Side-chain substitutions in a minibinder against a NifU domain protein

The target is the NIF system FeS cluster assembly NifU N-terminal domain-containing protein.

Target sequence: MEEYSAKVMEHFFNPRNVGTMDDADGIGEVGNPRCGDIMRMYIKVKEDKITDIKFQTFGCGAAVATSSMVTEMVKGKDLDEALKITNKEVAEALDGLPPVKMHCSNLAEAGIKAAIDDYRKKNESKE

Starting minibinder sequence: SVRLLKMALLNMPRESERRLRRARLREDRRRARRVIADYVFEKAREEGISESDAEYVIDRYVEIQFQ

The two are predicted to dock like this:
């Protein structure tokens, strides 16, 4: 049984930003087809900032905790700043993850990037 | 304790995680709760944790899975 930090436990059992968003400006869906882990990220964007964010994951508890942390880290940020946040930084903000669970943290990073890419693709074609 | 059950959920076996994922994708809350409950009660019995503490953890985790 892997040991988890107090922050992982807190974000796992009291996750921030869980849910869907009917009026999302960008939606990212990423996943690992082999193990079936799926991450959906929903963002609301105003003035090039993420003003609201929700996620759903069908993955492990580590994916819940990492998504809870990263969504808090990117809320209120410019899109370019949000894109710079890495899975390593998210794991460090949670005081580390067990090595066997580091793969699960990659979904949170990829999900944010996919949601921003979706928003930009839709908006830049409308200029 | 409740903490131990939360830790067990973070280490849920892959078979149980696959069943839970399938139930969630189908929006089948009853099946999802059954999957979670089967695992958490098993751990609670192994560790001598009360059924009321197990039910609390089960209900909370189901809520997290379905908002």
């Amino acid at each position: 049984m892997e040991e988890y930090s107090a922050k992982v436990m807190e974000h796992f059992f009291n996750p921030r930003n869980v849910g869907t968003m009917d009026d999302a400006d960008g939606i990212g869906e990423v996943g690992n087809p082999r193990c079936g882990d799926i991450m959906r990220m929903y963002i609301k964007v105003k003035e090039d900032k993420i003003t609201d964010i929700k996620f759903q994951t069908f993955g492990c508890g580590a994916a819940v905790a990492t998504s809870s942390m990263v969504t808090e880290m990117v809320k209120g940020k410019d899109l370019d700043e949000a894109l710079k946040i890495t899975n390593k930084e998210v794991a460090e903000a949670l005081d580390g993850l067990p090595p066997v669970k580091m793969h699960c943290s990659n979904l949170a990073e990829a999900g944010i990037k996919a949601a921003i890419d979706d928003y930009r693709k839709k908006n830049e074609s409308k200029e | 304790s409740v903490r131990l059950l939360k830790m067990a959920l973070l280490n849920m076996p892959r078979e149980s995680e696959r069943r839970l994922r399938r139930a969630r994708l189908r929006e089948d809350r009853r099946r999802a709760r059954r999957v979670i409950a089967d695992y958490v009660f098993e751990k609670a019995r192994e560790e001598g944790i009360s059924e009321s503490d197990a039910e609390y953890v089960i209900d909370r985790y189901v809520e997290i899975q379905f908002q």

All structures and outcomes described here come from computed predictions rather than measurements.

The first design makes two substitutions in the binder, M7->L and E17->L, and is predicted to bind far better than the starting sequence, which cannot be placed reliably on the target. L7, in helix 1, lies against target M1, Y4 and M9, while L17, in helix 2, meets target G59 and C60. Nonpolar contact at these two sites may help settle the binder, though neither leucine can be credited alone. This design becomes the baseline.

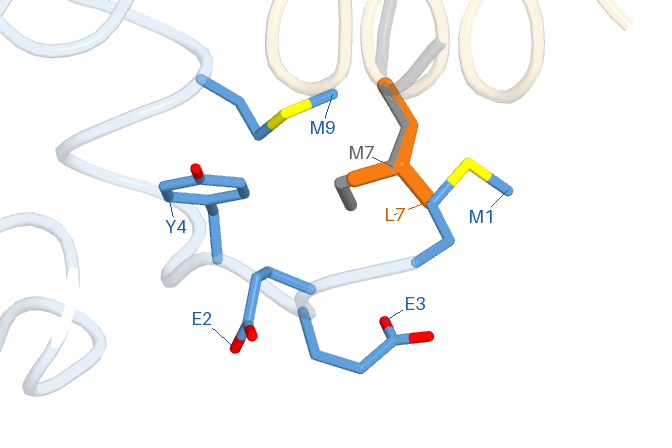
M7->L beside target M1, Y4 and M9, with the old side chain in gray, the new one in orange and target residues in blue. Here and below, any dashes link polar atoms that lie close in one sampled model; a bond that most other predictions lack is treated as absent in the text.

Adding N11->K and L17->Y is predicted to weaken binding greatly. N11 touches target M1 and hydrogen-bonds to the backbone of target E2, whereas lysine forms a salt bridge with target E3 and meets target Y4. Tyrosine only grazes the target where leucine made steady contact. The new charge pair apparently cannot offset these losses, and the baseline stands.

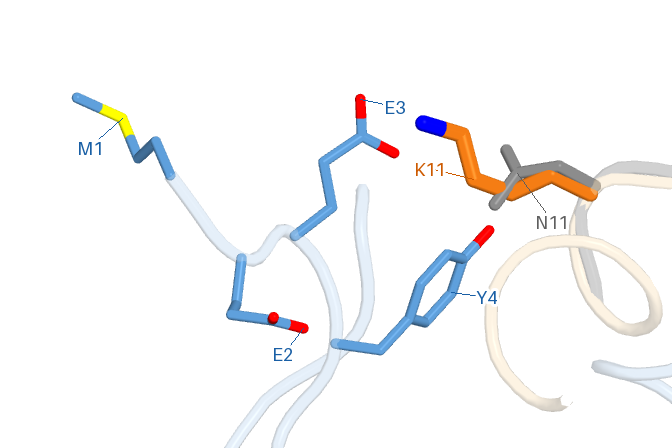
N11->K with target M1, E2, E3 and Y4.

With L9->M and R21->D, the design ranks far lower and no longer has a dependable placement. In the baseline, L9 touches target F12, and R21 reaches the target's G36 backbone, F58 ring and D37 carboxylate. Aspartate could turn the salt bridge with target D37 into repulsion, although the methionine may also contribute.

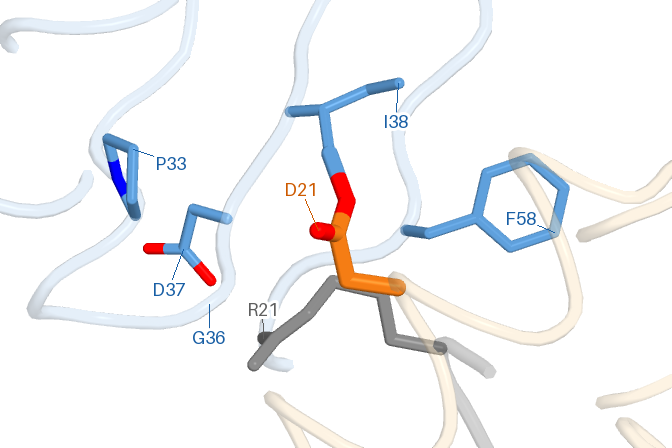
R21->D near target G36, D37 and F58.

The pair N11->F and Y56->E is predicted to be very harmful. Phenylalanine reaches target Y4 but cannot reproduce asparagine's hydrogen bond to target E2. In helix 4, glutamate gives up the tyrosine's contact with target F13. Binder L7 and L10 also lose contacts, so the cost may be spread over several positions.

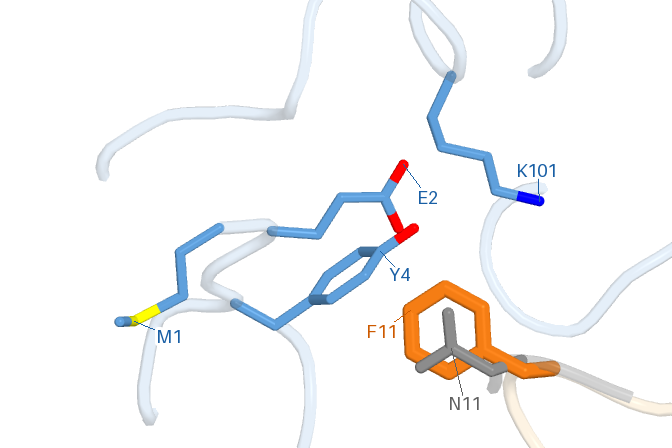
N11->F among target M1, E2 and Y4.

Combining L17->M with R21->K is predicted to diminish binding sharply. Both substitutions preserve chemical class, yet neither new side chain keeps a steady hold on the target. The binder shifts, and its L7, L10 and L25 lose contact with target Y4, V8 and I38, respectively. Similar chemistry does not guarantee a similar fit.

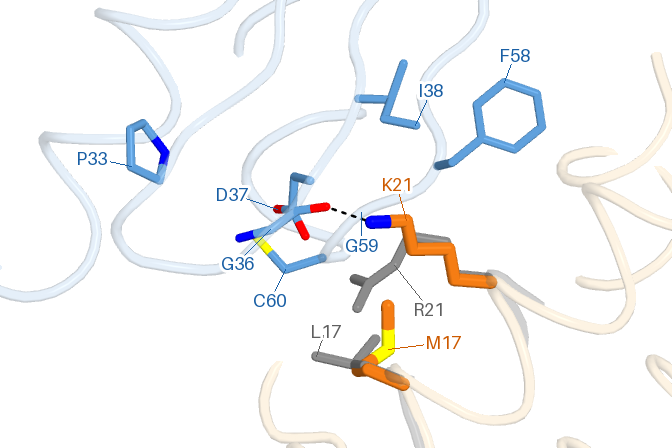
R21->K and L17->M beside target D37, F58, G59 and C60.

A design carrying K6->I and I64->Y ranks lower than the baseline. Isoleucine adds target F12 to lysine's contacts with target M9 and F13, and tyrosine stays against target F13 and P15 while hydrogen-bonding to the target's F12 backbone. Elsewhere, binder L25 leaves target I38 and binder Q67 leaves target V18. Accommodating the larger ring may cost more than the local gains are worth.

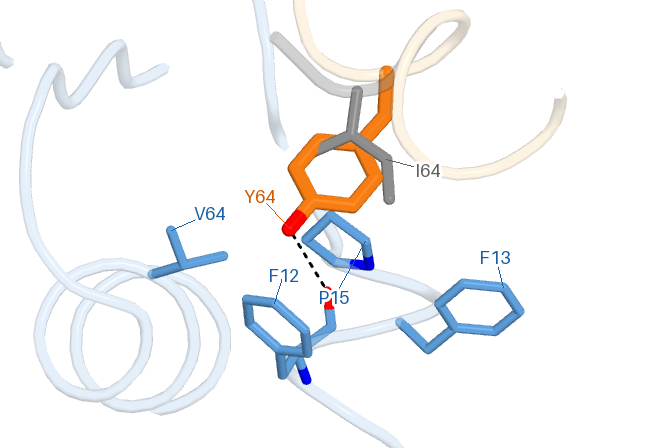
I64->Y with target F12, F13 and P15.

Next, K6->M and L7->W give a design predicted to bind worse. Methionine keeps the same partners as lysine. Tryptophan retains target Y4 and M9 but exchanges target M1 for E2, and binder N11 loses its hold on both of those terminal residues. The bulky indole plausibly disturbs the fit around the target's N-terminus.

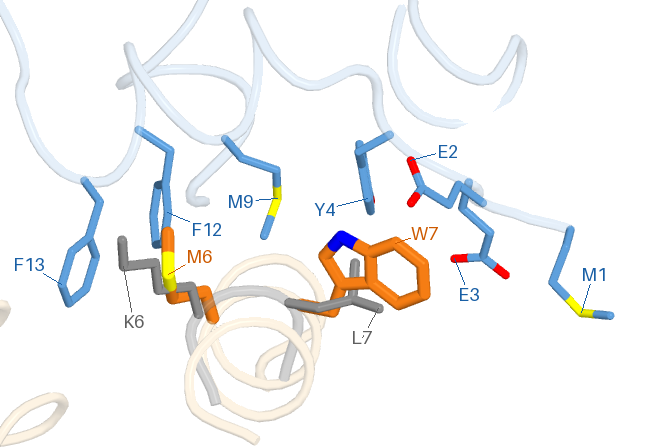
L7->W and K6->M near target E2, Y4, M9 and F13.

The substitutions K6->F and L10->M rank far lower together. Phenylalanine trades target M9 for F12. L10 sits among target Y4, V8, F12 and G61, and methionine loses target V8 while reaching target M9 and A62. Binder Y56, V57 and R60 all disengage from target F13, suggesting that changes in helix 1 can spoil the fit of helix 4.

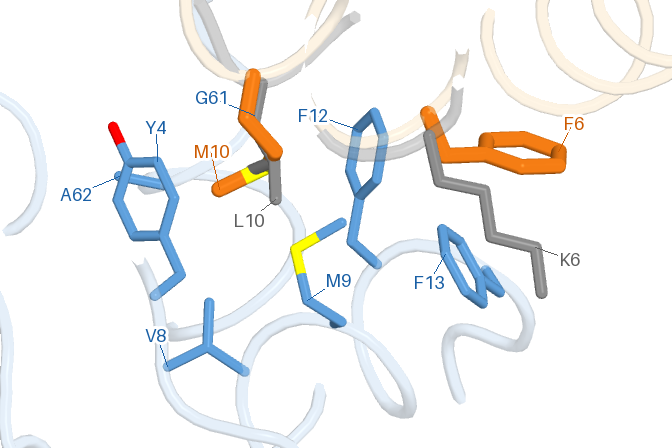
L10->M and K6->F among target Y4, V8, M9, F12 and F13.

Introducing L17->E with E55->R is predicted to weaken binding. Glutamate at position 17 keeps target C60 but loses target G59, and binder Y56 separates from target F13. Position 55 has no lasting contact with either side chain, so any effect of its charge reversal is presumably indirect.

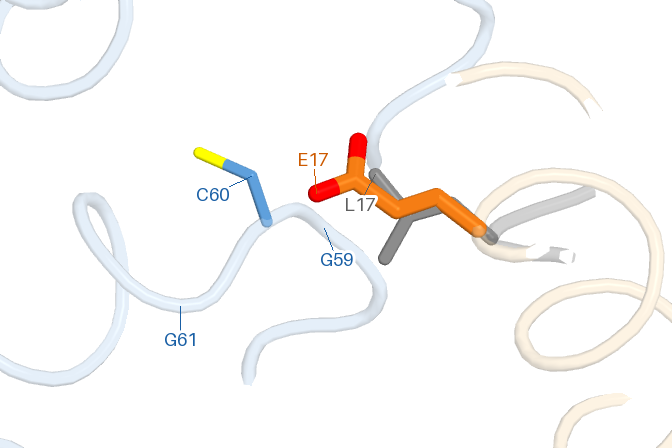
L17->E beside target G59, C60 and G61.

When L10->A accompanies Y61->D, the design is predicted to bind far worse, and no reliable arrangement of the complex emerges. Alanine is probably too short to fill leucine's place among target Y4, V8 and F12, while aspartate replaces a ring that lay against target F12 with a charge. Either loss of nonpolar surface could be responsible.

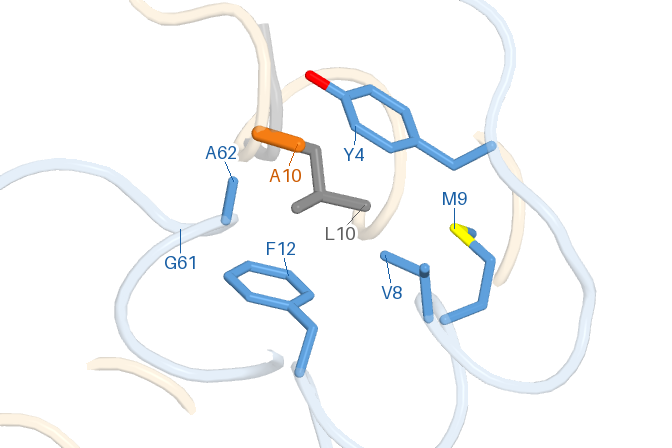
L10->A, laid onto the earlier design's pose, with target Y4, V8, F12 and G61.

The combination of L7->Q and A8->I is predicted to be harmful. Glutamine loses target M1, though it gains target E3 and a hydrogen bond to the backbone of target Y4. Position 8 only brushes target M1 before and after. The new bond may not repay the cost of removing water from a polar amide, but the contacts give no clear explanation.

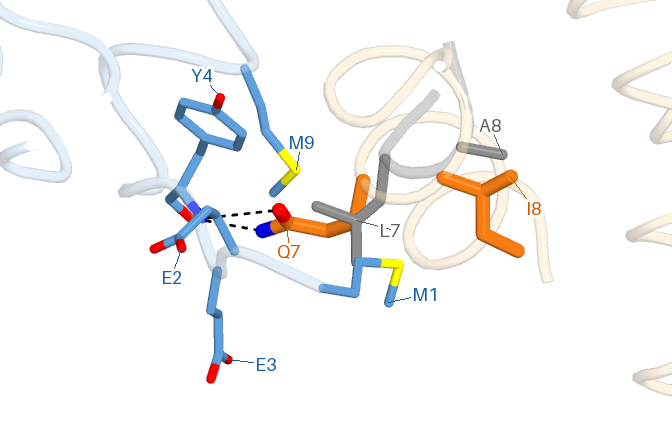
L7->Q and A8->I near target M1, E3, Y4 and M9.

Pairing K6->I with L17->E is predicted to boost binding. Isoleucine again contacts target M9, F12 and F13, while glutamate keeps only target C60. A branched hydrocarbon plausibly suits this nonpolar face of the target helix better than lysine does. Both substitutions appeared earlier in lower-ranking designs, which shows how much an outcome can depend on the accompanying change. Both enter the baseline.

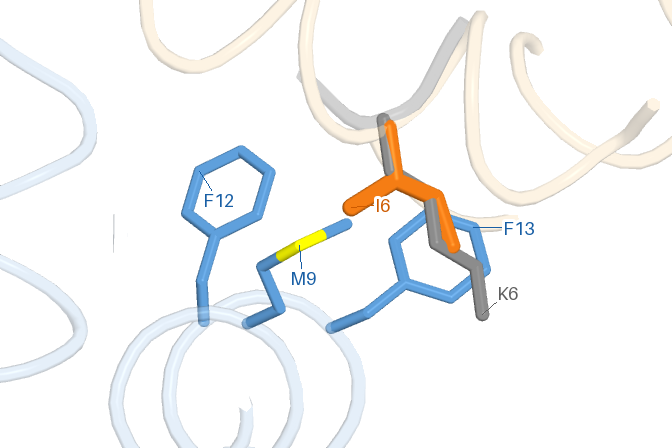
K6->I with target M9, F12 and F13.

Against this baseline, E17->Y with V57->A ranks far lower. Tyrosine keeps target C60, adds target G59 and hydrogen-bonds to target D37, but alanine scarcely reaches target F13, which valine contacted. Reduced cover of that ring is a plausible cause, although the earlier design with Y17 also ranked far lower.

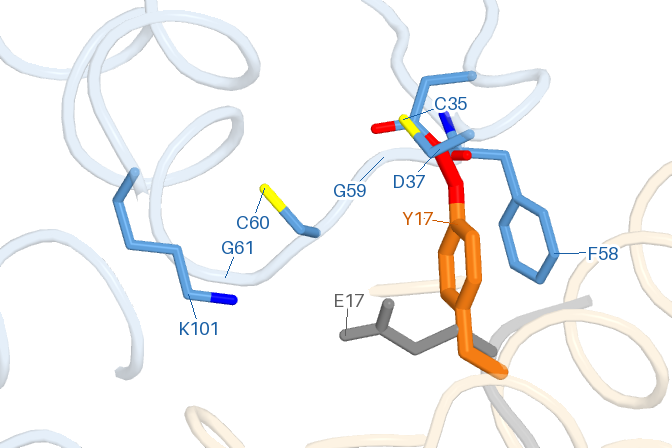
E17->Y beside target D37, G59 and C60.

Together, L7->M and R21->A are predicted to be harmless, ranking about level with the baseline, which is retained. Methionine meets target E3, Y4 and M9, where leucine in this baseline touches only target M1. Alanine keeps target F58 but loses arginine's bonds to target G36 and D37, while binder E17 gains target G59 and a salt bridge with target K101. The arginine's polar contacts thus seem dispensable here, perhaps because these gains compensate.

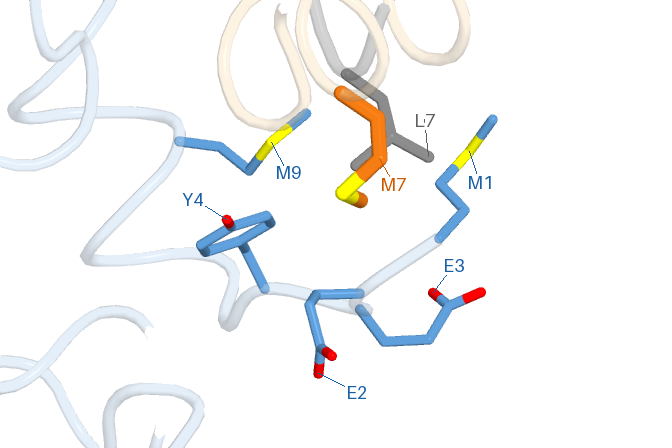
L7->M among target M1, E3, Y4 and M9.

The design with R24->L and Q65->R is predicted to bind better. Leucine gives up a hydrogen bond to the backbone of target T57 but remains against target F58, a suitable partner for a hydrocarbon. Where Q65 had no stable contact, the longer arginine hydrogen-bonds to the backbones of target T57 and G59 and lies against target V64. Helix 4 in effect takes over a polar role from helix 2, and both substitutions are carried forward.

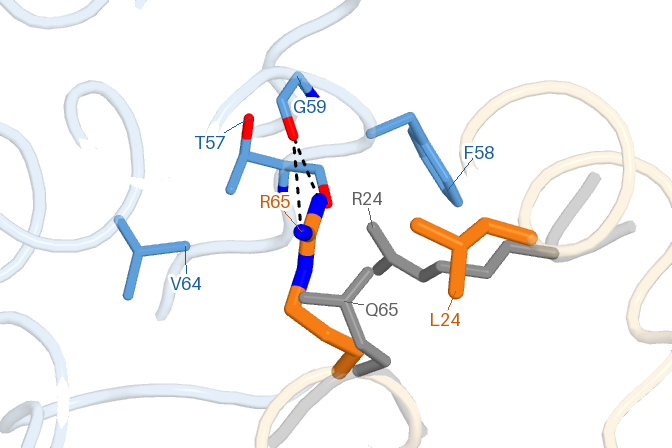
Q65->R and R24->L with target T57, F58, G59 and V64.

Applying I64->L and R65->Q to the new baseline is predicted to weaken binding greatly. Glutamine loses the arginine's hold on target T57, G59 and V64. Leucine keeps target P15 but loses target F13, as does binder Y56. Both the missing hydrogen bonds and the altered branching at position 64 may matter.

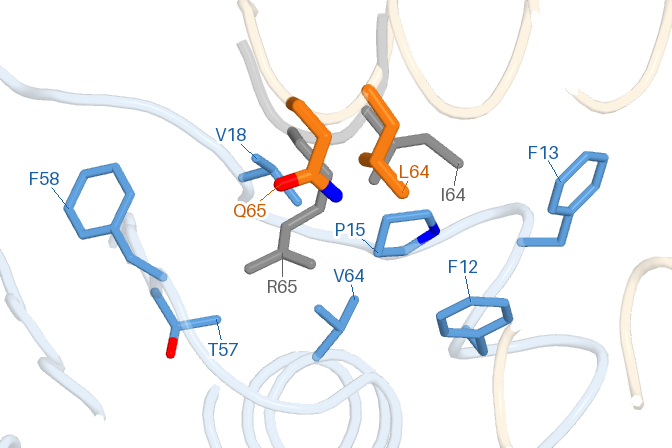
I64->L and R65->Q near target F13, P15, T57 and V64.

With L25->E and Y61->P, the design ranks far lower. Glutamate stays by target F58 but loses leucine's contact with target I38. Proline touches target F13 in place of F12, and binder I64 loses target F13. A charge beside nonpolar residues and a proline within a helix, where it cannot donate a backbone hydrogen bond, are both likely liabilities.

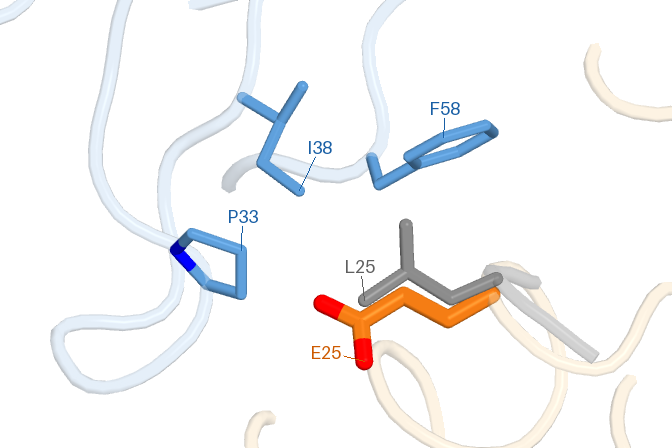
L25->E beside target P33, I38 and F58.

The pair L10->F and Y61->H is predicted to diminish binding markedly. Phenylalanine keeps leucine's neighbours and adds target A62, but the backbone hydrogen bond to target Y4 disappears, and binder N11 moves from target E2 to Y4. Histidine still meets target F12. The site at position 10 may be too tight for a ring, or histidine may be a poorer partner than tyrosine.

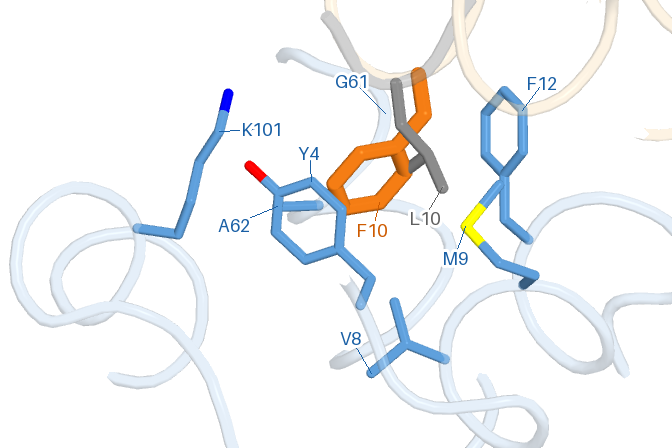
L10->F among target Y4, V8, M9, F12 and A62.

A design combining I6->E and R65->Q is predicted to bind far worse. Glutamate retains target F13 but loses target M9 and F12, and glutamine merely skims target T57 and V64. Binder E17 also comes close to the like-charged target D37. Both designs that remove R65 fall steeply, which suggests that it matters, though neither isolates it.

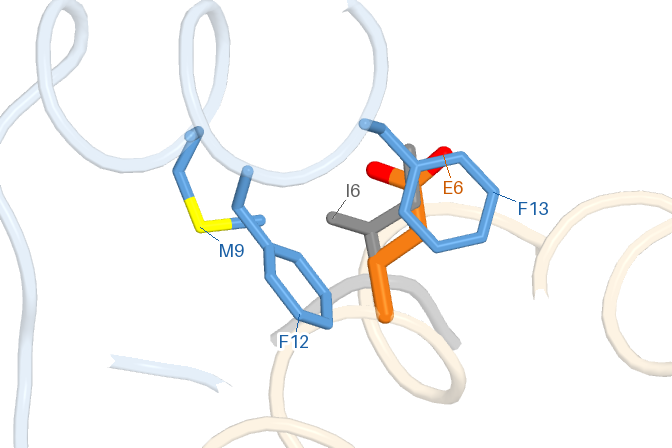
I6->E with target M9, F12 and F13.

The best design overall is the baseline established by R24->L and Q65->R. It also carries K6->I and M7->L, with position 17 back at its original glutamate. It ranks far higher than the start, and its interface is predicted with confidence.

Final sequence: SVRLLILALLNMPRESERRLRRALLREDRRRARRVIADYVFEKAREEGISESDAEYVIDRYVEIRFQ

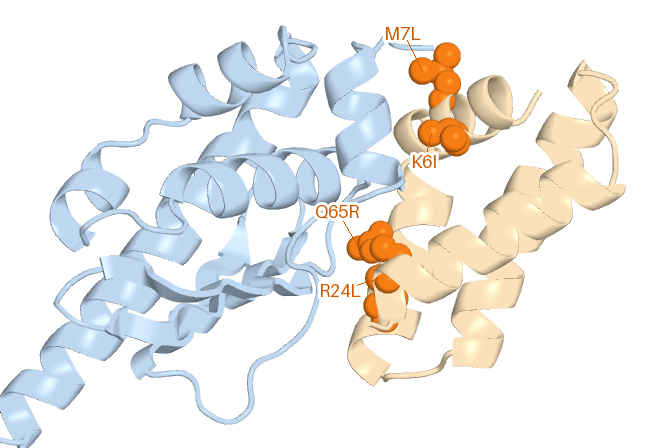
The whole final complex, with the target in pale blue, the binder in pale orange and the side chains that differ from the start as orange spheres.

The predictions favor a binder that covers the target's nonpolar Y4, V8, M9, F12 and F13 with closely fitting side chains. In binder helix 1, this means branched aliphatic residues at positions 6, 9 and 10, leucine or perhaps methionine at 7, and asparagine at 11 to bond with the target's N-terminal backbone. In helix 4, Y56, V57, R60 and I64 gather around target F13, while Y61 meets target F12. Around target F58, the favored arrangement has binder leucines at 24 and 25, with arginine at 65 donating hydrogen bonds to the neighbouring target backbone. Binder R21 complements target D37, although alanine is tolerated in one combination, and position 17 accepts leucine or glutamate depending on context.

The predictions disfavor designs with acidic residues at binder positions 6, 21, 25, 56 or 61, new aromatic rings at 7, 10, 11, 17 or 64, alanine at 10 or 57, or proline within helix 4. Because the substitutions come in pairs, each of these preferences remains an inference. Across the series, a new hydrogen bond or salt bridge seldom appears to repay the loss of an established nonpolar fit.